The target is a flavodoxin-like domain-containing protein from Chloroflexota.

Target sequence: MDKRILITYGTVAGSTKEVAQAIGEEMQNAGALVEIKPVEDVKSVAGYDGLVVGSAVRMFHLLGKTRRFLRKHKNALANLPLAFFVVCLTMGEETPENIKKAKGYAKPMLEVKNPVSLGLFGGCIDHDKLTDFFGKSMKSLPEQDHRDWDKIREWGKDTLAEMFD

Starting binder sequence: MMTAEEIYEEIKRLLKELFEMAGREDRTLEDLEDEEMDEEIAAILEKIGSTNEEAREKFERLKELIIASAQMQ

Modelled complex:
């Protein structure tokens, strides 16, 4: 009940931040003490009872800042209950092929530790949020949002239970 | 027909070449994935692509590959 959870995420356009926030709300509602920070704001993972690490995907890979976070904190992360999630356009359609691709993107996460859970969630394209160089190219695609909020929130609830049971 | 891996490797090659042409060998693809660097990098690429025909062709090709990568995700 007094478990301290860090949810940390890599995002560019903000969609992954919003997923992290929804997961955090579910864990907080279940009685956890939740902190939510982008990976670039995390100096240490000391003092947490469990971690959730999430990332967006670009050009078939986790964001560079997320990969740097995983490398920097590898040993500390391996010693804690750990869950991962990935937010990507590939999961807009949950076929077996797309699930395999999305798991492939998560390989740097899985190299740290076999997590209590790996969440694979659909991403979105929001033209107003695509302001960076690579994001501007994605404006050639229609606006879309494949985030299944029921799936995301249920994953958060189940993941908290699995971390400590 | 290019695979996801071939697209990614060609993007890396073109970026390296463009940074070299711009005198910015200190920049890499991993730096572009850092949000703080993205606007600076875009300015570098747009500047060299507007002032050098070879760089312009590489810059246009780079943009095409970025779009292709997004369409395949």
């Amino acid at each position: 009940m007094d478990k301290r959870i860090l949810i940390t995420y890599g995002t560019v356009a903000g969609s992954t931040k919003e997923v992290a926030q929804a997961i955090g709300e579910e864990m907080q509602n279940a009685g956890a003490l939740v902190e939510i920070k982008p990976v670039e704001d995390v100096k240490s993972v000391a003092g947490y009872d469990g971690l959730v690490v999430g990332s967006a995907v670009r050009m078939f890979h986790l964001l560079g800042k997320t990969r740097r976070f995983l490398r920097k904190h590898k040993n500390a992360l391996a010693n804690l209950p750990l869950a991962f999630f990935v937010v990507c356009l590939t999961m807009g359609e949950e076929t077996p092929e797309n699930i395999k691709k999305a798991k492939g993107y998560a390989k740097p996460m899985l190299e740290v530790k076999n997590p209590v859970s790996l969440g694979l969630f659909g991403g979105c394209i929001d033209h107003d949020k695509l302001t960076d160089f690579f994001g501007k190219s994605m404006k050639s695609l229609p606006e879309q949002d494949h985030r299944d909020w029921d799936k995301i929130r249920e994953w958060g609830k189940d993941t908290l239970a699995e971390m400590f049971d | 027909m290019m695979t996801a891996e071939e697209i990614y490797e060609e993007i890396k090659r073109l970026l390296k070449e463009l940074f070299e042409m711009a005198g910015r060998e200190d920049r890499t693809l991993e730096d572009l994935e850092d949000e703080e660097m993205d606007e600076e990098i875009a300015a570098i690429l747009e500047k060299i692509g507007s002032t050098n025909e070879e760089a312009r062709e590489k810059f246009e090709r780079l943009k095409e590959l970025i779009i292709a990568s997004a369409q395949m995700q």

No measured affinities support what follows: the structures and the binding outcomes alike were computed, and both are predictions.

### Round 1: I67V

The starting design served as the first working design. The mutation I67V trimmed one carbon from a side chain in the binder's third helix, where I67 rested against target S137. With I67V, the binder would likely bind the target no differently, so the working design was kept. In the model, V67 leaned on target L141 instead of S137, and binder I7 picked up a contact with target F60. Both side chains are greasy and branched, which probably explains why the swap mattered little.

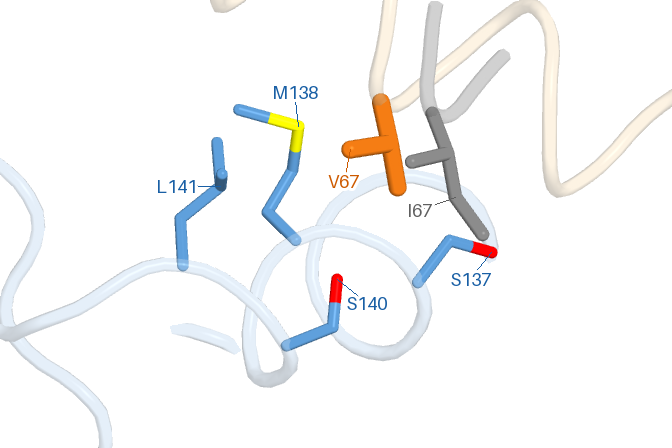
I67V in the binder, with the old side chain in gray, the new one in orange and target residues S137, M138, S140 and L141 in blue. Each close-up shows one of several predicted models, with close polar atoms joined by dashes; the discussion ignores those that don't recur across predictions.

### Round 2: E35V+Q73N

Two mutations were made together. E35, in the second helix, had only marginal contact with target V12 and K65. Q73, at the C-terminal end, lay against target F60, and its side chain hydrogen-bonded to the backbone of target M59 and F60. Predicted binding verdict for E35V+Q73N: steady, and neither mutation was carried forward. V35 settled against target V12. N73 gave up the contacts with M59 and F60, but touched target L89 and made a hydrogen bond from its own backbone to target T90. The new contacts may have made up for the lost ones, though the pair cannot be separated.

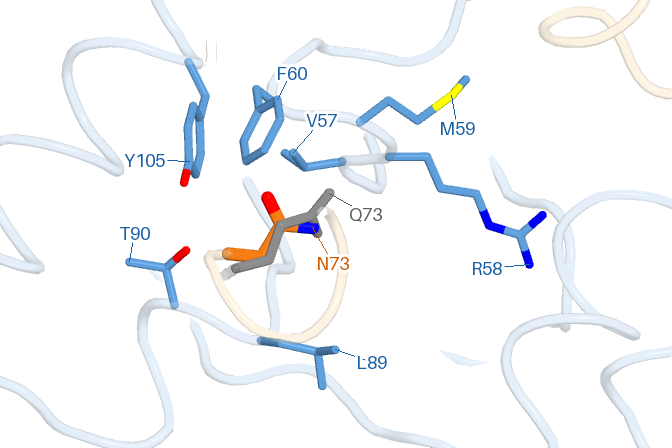
Q73N in the binder, shown with target residues V57, R58, M59, F60, L89, T90 and Y105.

### Round 3: Q71I

Q71, near the end of the third helix, sat against target L141. The mutation Q71I replaced a polar side chain with a purely hydrophobic one. The variant was logged as a binder likely on par with the working design, which stayed as it was. I71 kept the same neighbor, L141. Since leucine offers no polar group for glutamine's amide to pair with, either side chain could plausibly fill this place.

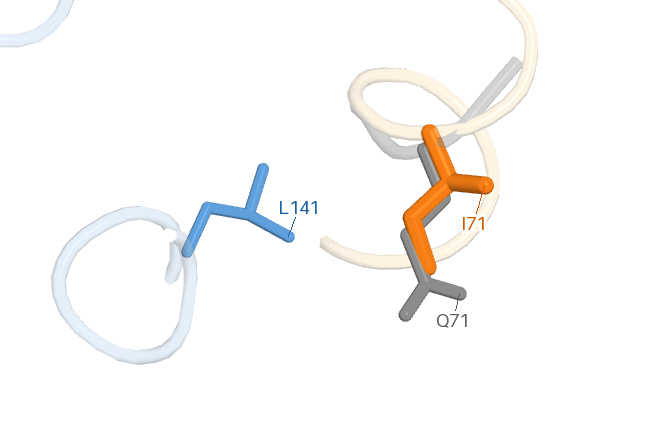
Q71I in the binder, shown with target residue L141.

### Round 4: A4P+D38N

A4, in the first helix, touched target F60. D38, in the second, lay against target D132 and F133 and hydrogen-bonded through its side chain to the backbone of F133, but its negative charge sat close to that of D132. Given A4P+D38N, the model expected improved binding, and both mutations entered the working design. P4 still met F60, and N38 kept its hydrogen bond to the F133 backbone. Elsewhere, the binder's E33 and D34 lost salt bridges to target R67 and R68, while E30 gained one to R68. Relief of the repulsion between two acids is a likely contributor, but the round did not isolate it from A4P.

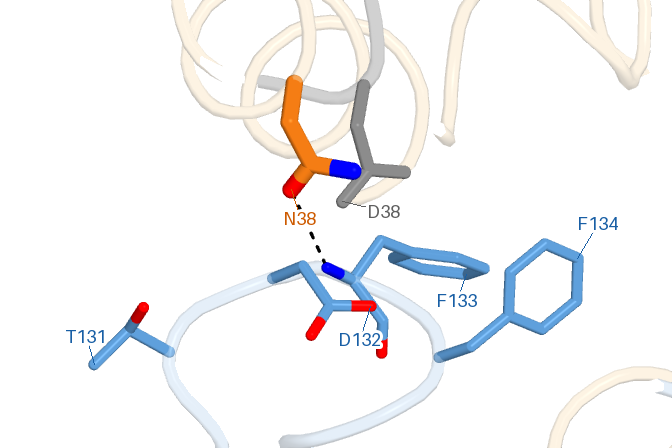
D38N in the binder, shown with target residues T131, D132, F133 and F134.

### Round 5: P4L

This round returned to position 4 alone, replacing the new proline, which lay against target F60, with leucine. If given P4L, the binder would likely bind the target far worse, so P4 was retained. The model did not place the variant reliably on the target, so its contacts cannot explain the drop. Greasiness alone was evidently not enough here, as leucine has plenty of it.

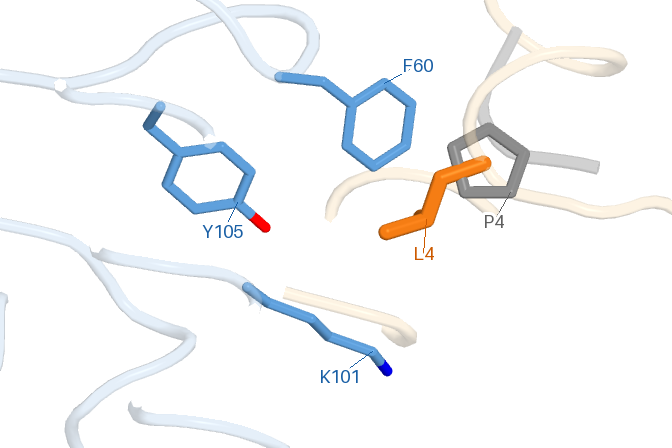
P4L in the binder, shown with target residues F60, K101 and Y105.

### Round 6: I7V+A70P

I7, in the first helix, touched target F60. A70, in the third, touched target M138. I7V shortened the first side chain, and A70P put a proline into the second position. Predicted binding verdict for I7V+A70P: much worsened, and the working design was unchanged. V7 had no lasting contact with the target, whereas P70 still met M138. Binder L29 lost target M59, and E33 lost its contacts with target V12 and the K65 backbone, although E30 formed a salt bridge with target R71. Proline cannot supply the backbone hydrogen bond that helices rely on, so a disturbed third helix is one possible cause; the loss at position 7 is another.

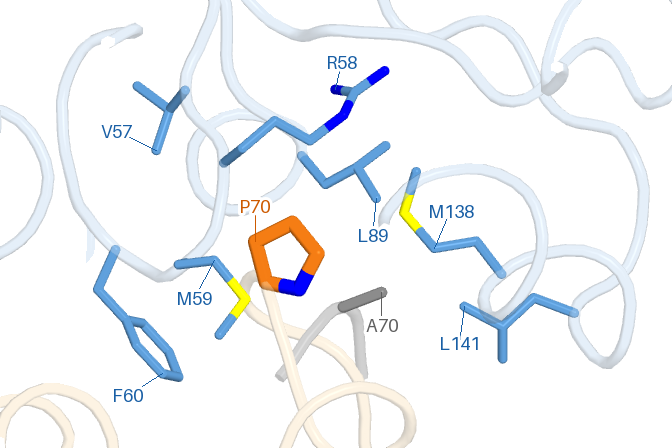
A70P in the binder, shown with target residues V57, R58, M59, F60, L89, M138 and L141.

### Round 7: P4V+E33K

P4 again lay against target F60. E33, in the loop before the second helix, touched target V12 and L63. Its side chain hydrogen-bonded to the backbone of target G64 and K65, and its own backbone bonded to K65 as well. P4V swapped proline for valine, and E33K reversed a charge. The variant was logged as a binder likely far looser than the working design, which was kept. No dependable placement emerged for either new side chain. A lysine facing a stretch of target that includes K65, R67 and R68 would be expected to meet repulsion, but the loss of P4 could be equally to blame.

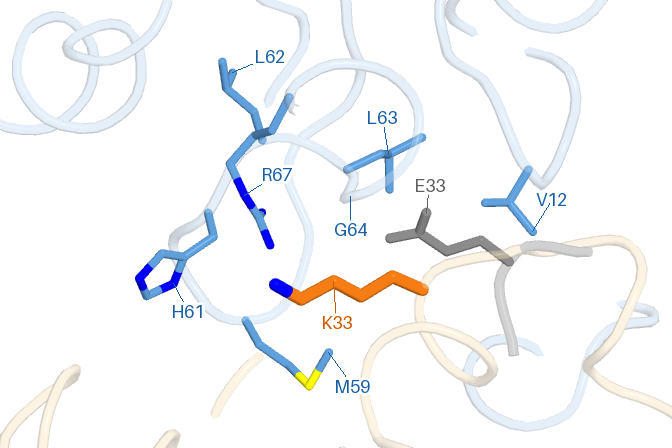
E33K in the binder, with the variant laid onto the earlier design's pose, near target residues V12, M59, H61, L62, L63, G64 and R67.

### Round 8: E33R+M72L

The same E33, with the same contacts, was now changed to arginine. Alongside it, M72 at the end of the third helix, which covered target F60, became leucine. Given E33R+M72L, the model expected strongly diminished binding, and neither mutation was adopted. L72 still covered F60. R33 moved against target M59 and H61, with its positive charge close to that of target R67, and the binder's E30 lost its salt bridge with R68. Like charges at position 33 are the likelier culprit, though M72L was not tested alone.

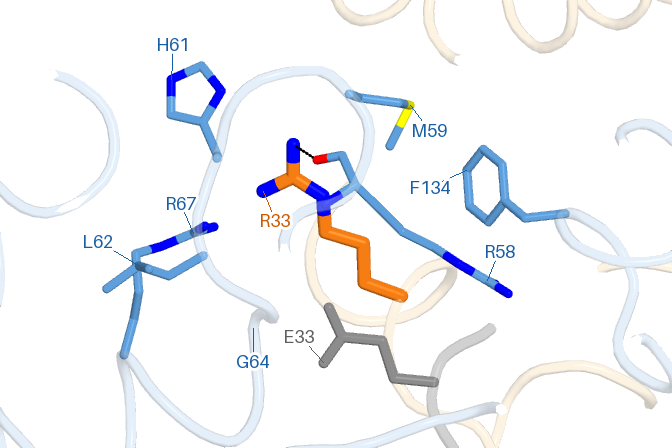
E33R in the binder, shown with target residues R58, M59, H61, L62, G64, R67 and F134.

### Round 9: I41A

I41, in the second helix, had no lasting contact with the target. I41A cut it back to a single methyl group. If given I41A, the binder would likely bind the target better, and the mutation joined the working design. A41 had no lasting contact either, and E33 even lost its hydrogen bond to the backbone of target K65. The contacts therefore do not explain the gain.

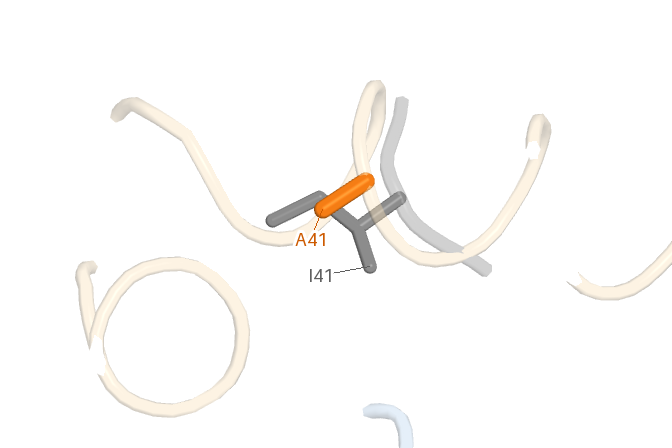
I41A in the binder, with no target residue close enough to be drawn.

### Round 10: I67V

The first mutation was repeated in the new background, where I67 again touched target S137. Predicted binding verdict for I67V: steady, so I67 stayed. V67 held on to S137. As before, one carbon fewer seemed to make little difference.

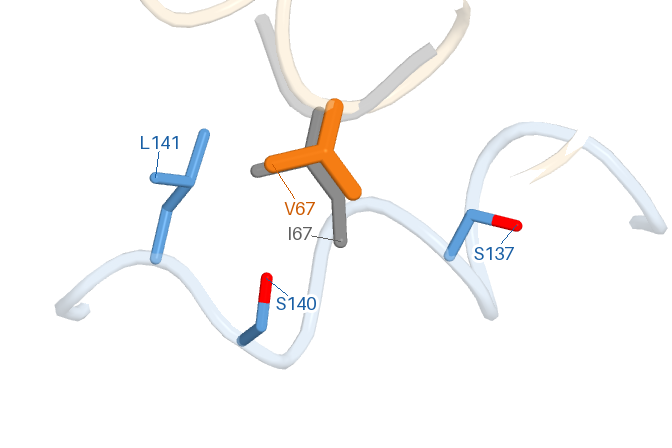
I67V in the binder, shown with target residues S137, S140 and L141.

### Round 11: L29V+I67A

L29, in the loop before the second helix, touched target M59 and F134, and I67 touched target S137. Both side chains were shortened, by L29V and I67A. The variant was logged as a binder likely looser than the working design, which did not change. V29 kept F134 but lost M59, and A67 lost lasting contact with the target. The binder's I7, L15 and I66 also gave up contacts, only partly offset by new hydrogen bonds from E5 and N38. Lost hydrophobic contact is a reasonable explanation, shared between the two mutations.

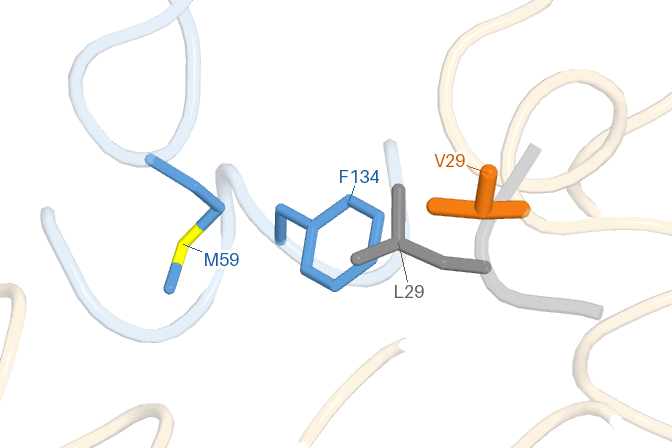
L29V in the binder, shown with target residues M59 and F134.

### Round 12: Y8L+S69P

Y8, in the first helix, lay against target M59 and H61. S69, in the third, touched target M59 and F60. Y8L removed an aromatic ring, and S69P placed a proline in the helix. Given Y8L+S69P, the model expected severely diminished binding, and the working design stood. L8 kept only H61, and P69 kept only F60. The lost ring and the proline are both plausible causes, and the round cannot rank them.

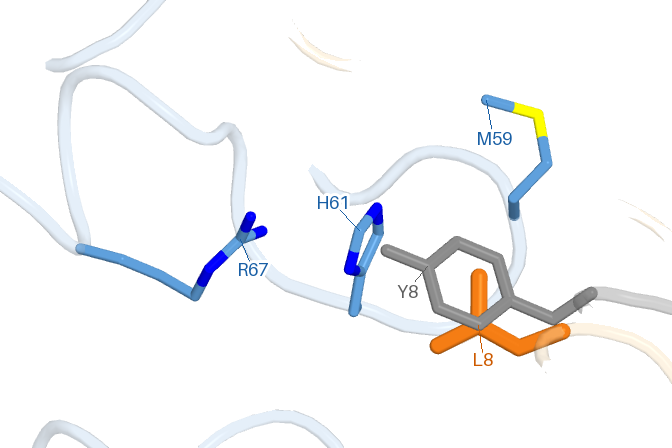
Y8L in the binder, shown with target residues M59, H61 and R67.

### Round 13: Y8E+Q73M

Y8, still against target M59 and H61, was changed to glutamate. Q73 became methionine; its side chain had bonded to the backbone of target M59 and F60, and its backbone to target T90. If given Y8E+Q73M, the binder would likely bind the target far worse, so both original residues stayed. E8 hydrogen-bonded to H61 but lost M59. M73 touched target V57 and made none of the former hydrogen bonds. Methionine's side chain cannot replace the amide's hydrogen bonds, which may account for part of the loss.

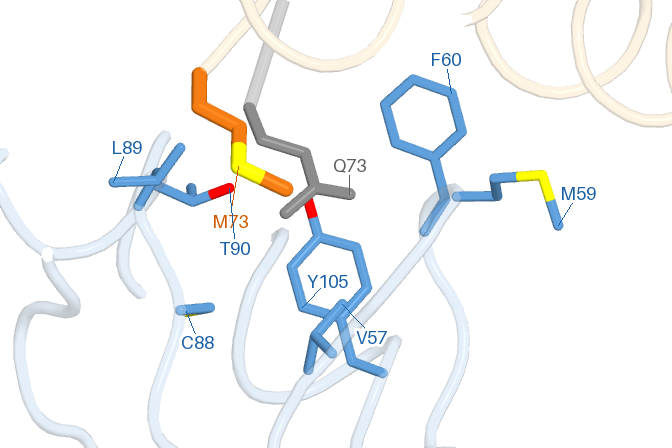
Q73M in the binder, shown with target residues V57, M59, F60, C88, L89, T90 and Y105.

### Round 14: E33D

E33 now touched target L63 and F134, and its side chain hydrogen-bonded to the backbone of target G64. E33D kept the negative charge on a shorter side chain. Predicted binding verdict for E33D: improved, and D33 was carried forward. The binder shifted in its pose. D33 sat against G64 and formed a salt bridge with target R68, while the neighboring D34 formed one with target R58. The binder's L15 and L29 lost contacts with F134, and L29 also lost M59. The added pairings of opposite charge probably outweighed those losses.

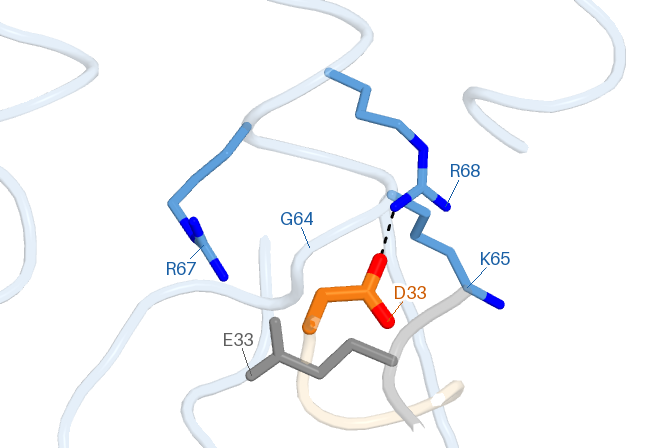
E33D in the binder, with the old binder laid onto the new pose, near target residues G64, K65, R67 and R68.

### Round 15: L45M+I66L

L45, in the second helix, touched target F133. I66, in the third, touched target M59 and F134. Both were exchanged for other hydrophobic residues, L45M and I66L. The variant was logged as a binder likely on par with the working design, and neither mutation was kept. M45 and L66 held the same target neighbors as their predecessors. Binder A41 gained F134, while D34 lost its salt bridge with R58. Similar size and greasiness probably made these swaps nearly interchangeable.

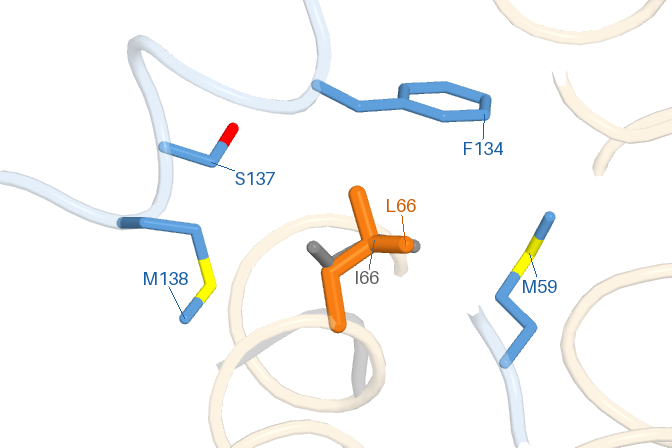
I66L in the binder, shown with target residues M59, F134, S137 and M138.

### Round 16: L45H+I67V

L45, against target F133, was changed to histidine, and I67, now touching target S137 and L141, was changed to valine. Given L45H+I67V, the model expected improved binding, and both mutations entered the working design. H45 stayed against F133, V67 kept L141 but not S137, and A41 gained target F134. Histidine's aromatic ring may suit the phenylalanine. I67V alone had twice made no difference, which points toward L45H or the combination, but L45H was not tested by itself.

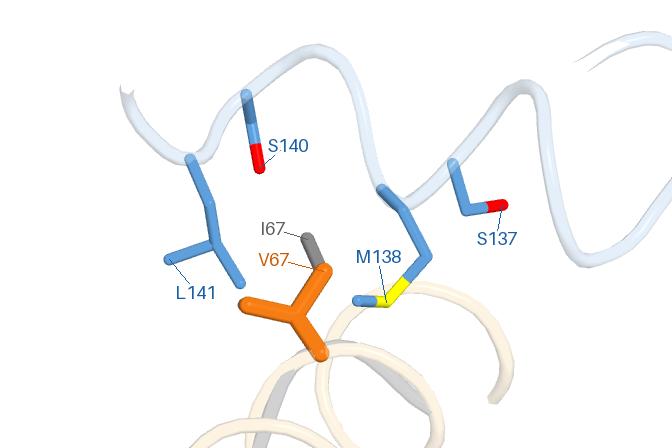
I67V in the binder, shown with target residues S137, M138, S140 and L141.

### Round 17: E10D

E10, in the first helix, had no lasting contact with the target. E10D shortened it and kept its charge. If given E10D, the binder would likely bind the target no differently, and E10 remained. D10 made no lasting contact either, in keeping with a position away from the interface.

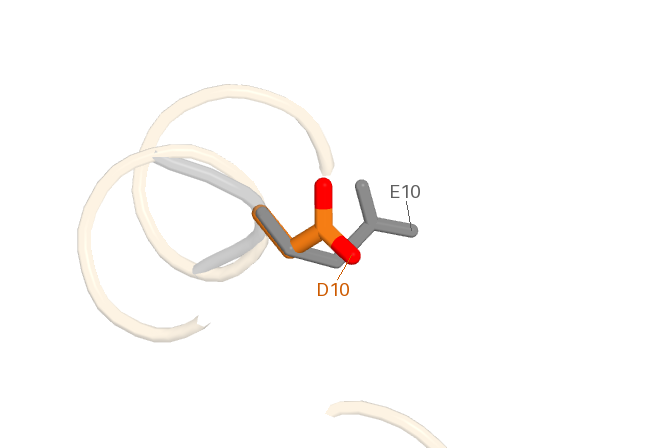
E10D in the binder, with no target residue close enough to be drawn.

### Round 18: E30D+E57A

E30, in the loop before the second helix, and E57, in the third helix, both lacked lasting target contacts in the current pose. E30D kept the charge, and E57A removed one. Predicted binding verdict for E30D+E57A: steady, so neither was adopted. The new residues also stayed clear of the target, which fits the lack of effect.

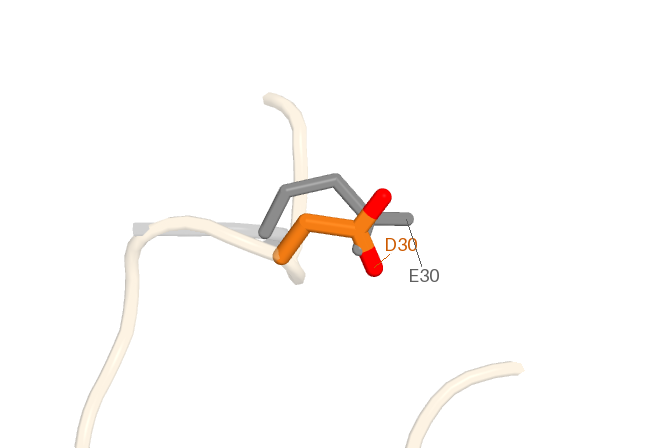
E30D in the binder, with no target residue close enough to be drawn.

### The final design

The best design overall was the one reached with L45H+I67V. It carried A4P, I41A, E33D, D38N, L45H and I67V, and was predicted to bind far better than the starting design.

Final binder sequence: MMTPEEIYEEIKRLLKELFEMAGREDRTLEDLDDEEMNEEAAAIHEKIGSTNEEAREKFERLKELIVASAQMQ

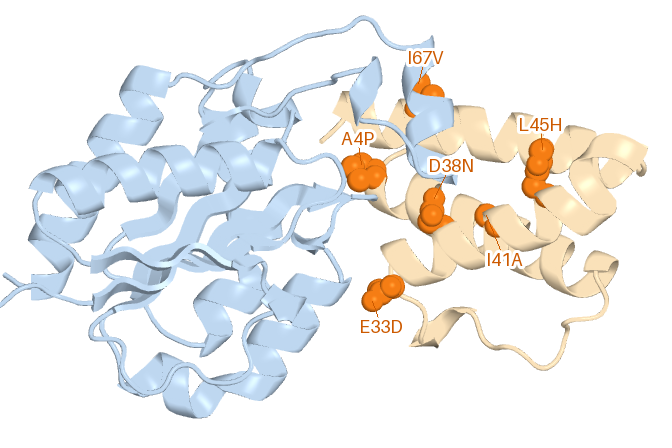
The whole final complex, with the target in pale blue, the binder in pale orange and the side chains that differ from the start as orange spheres.

### What this target wants from a binder

The predictions favored a binder that covers target M59, F60, F133 and F134 with hydrophobic and aromatic side chains. At position 4, proline against F60 was clearly preferred to leucine; valine also fared badly, though alongside E33K. Tyrosine at position 8 is best kept, since both variants that lost it fell far behind, each with a second mutation. Position 45, facing F133, accepted leucine or methionine, and histidine came with a gain. Position 67 took isoleucine or valine, while alanine appeared only in a weaker pair.

Charge mattered at the edge of the site. Position 33 favored an acid, aspartate over glutamate, near target R67 and R68; lysine and arginine there both came with large losses, in pairs. Beside target D132, position 38 is better served by neutral asparagine than by aspartate, a lesson that rests on a paired change.

At position 73, a side chain able to hydrogen-bond looks safer than methionine, again from paired evidence. Proline at positions 69 or 70 is best avoided, with the same doubt. Alanine at position 41 helped for reasons the contacts do not show, and positions 10, 30 and 57 tolerated the changes tried.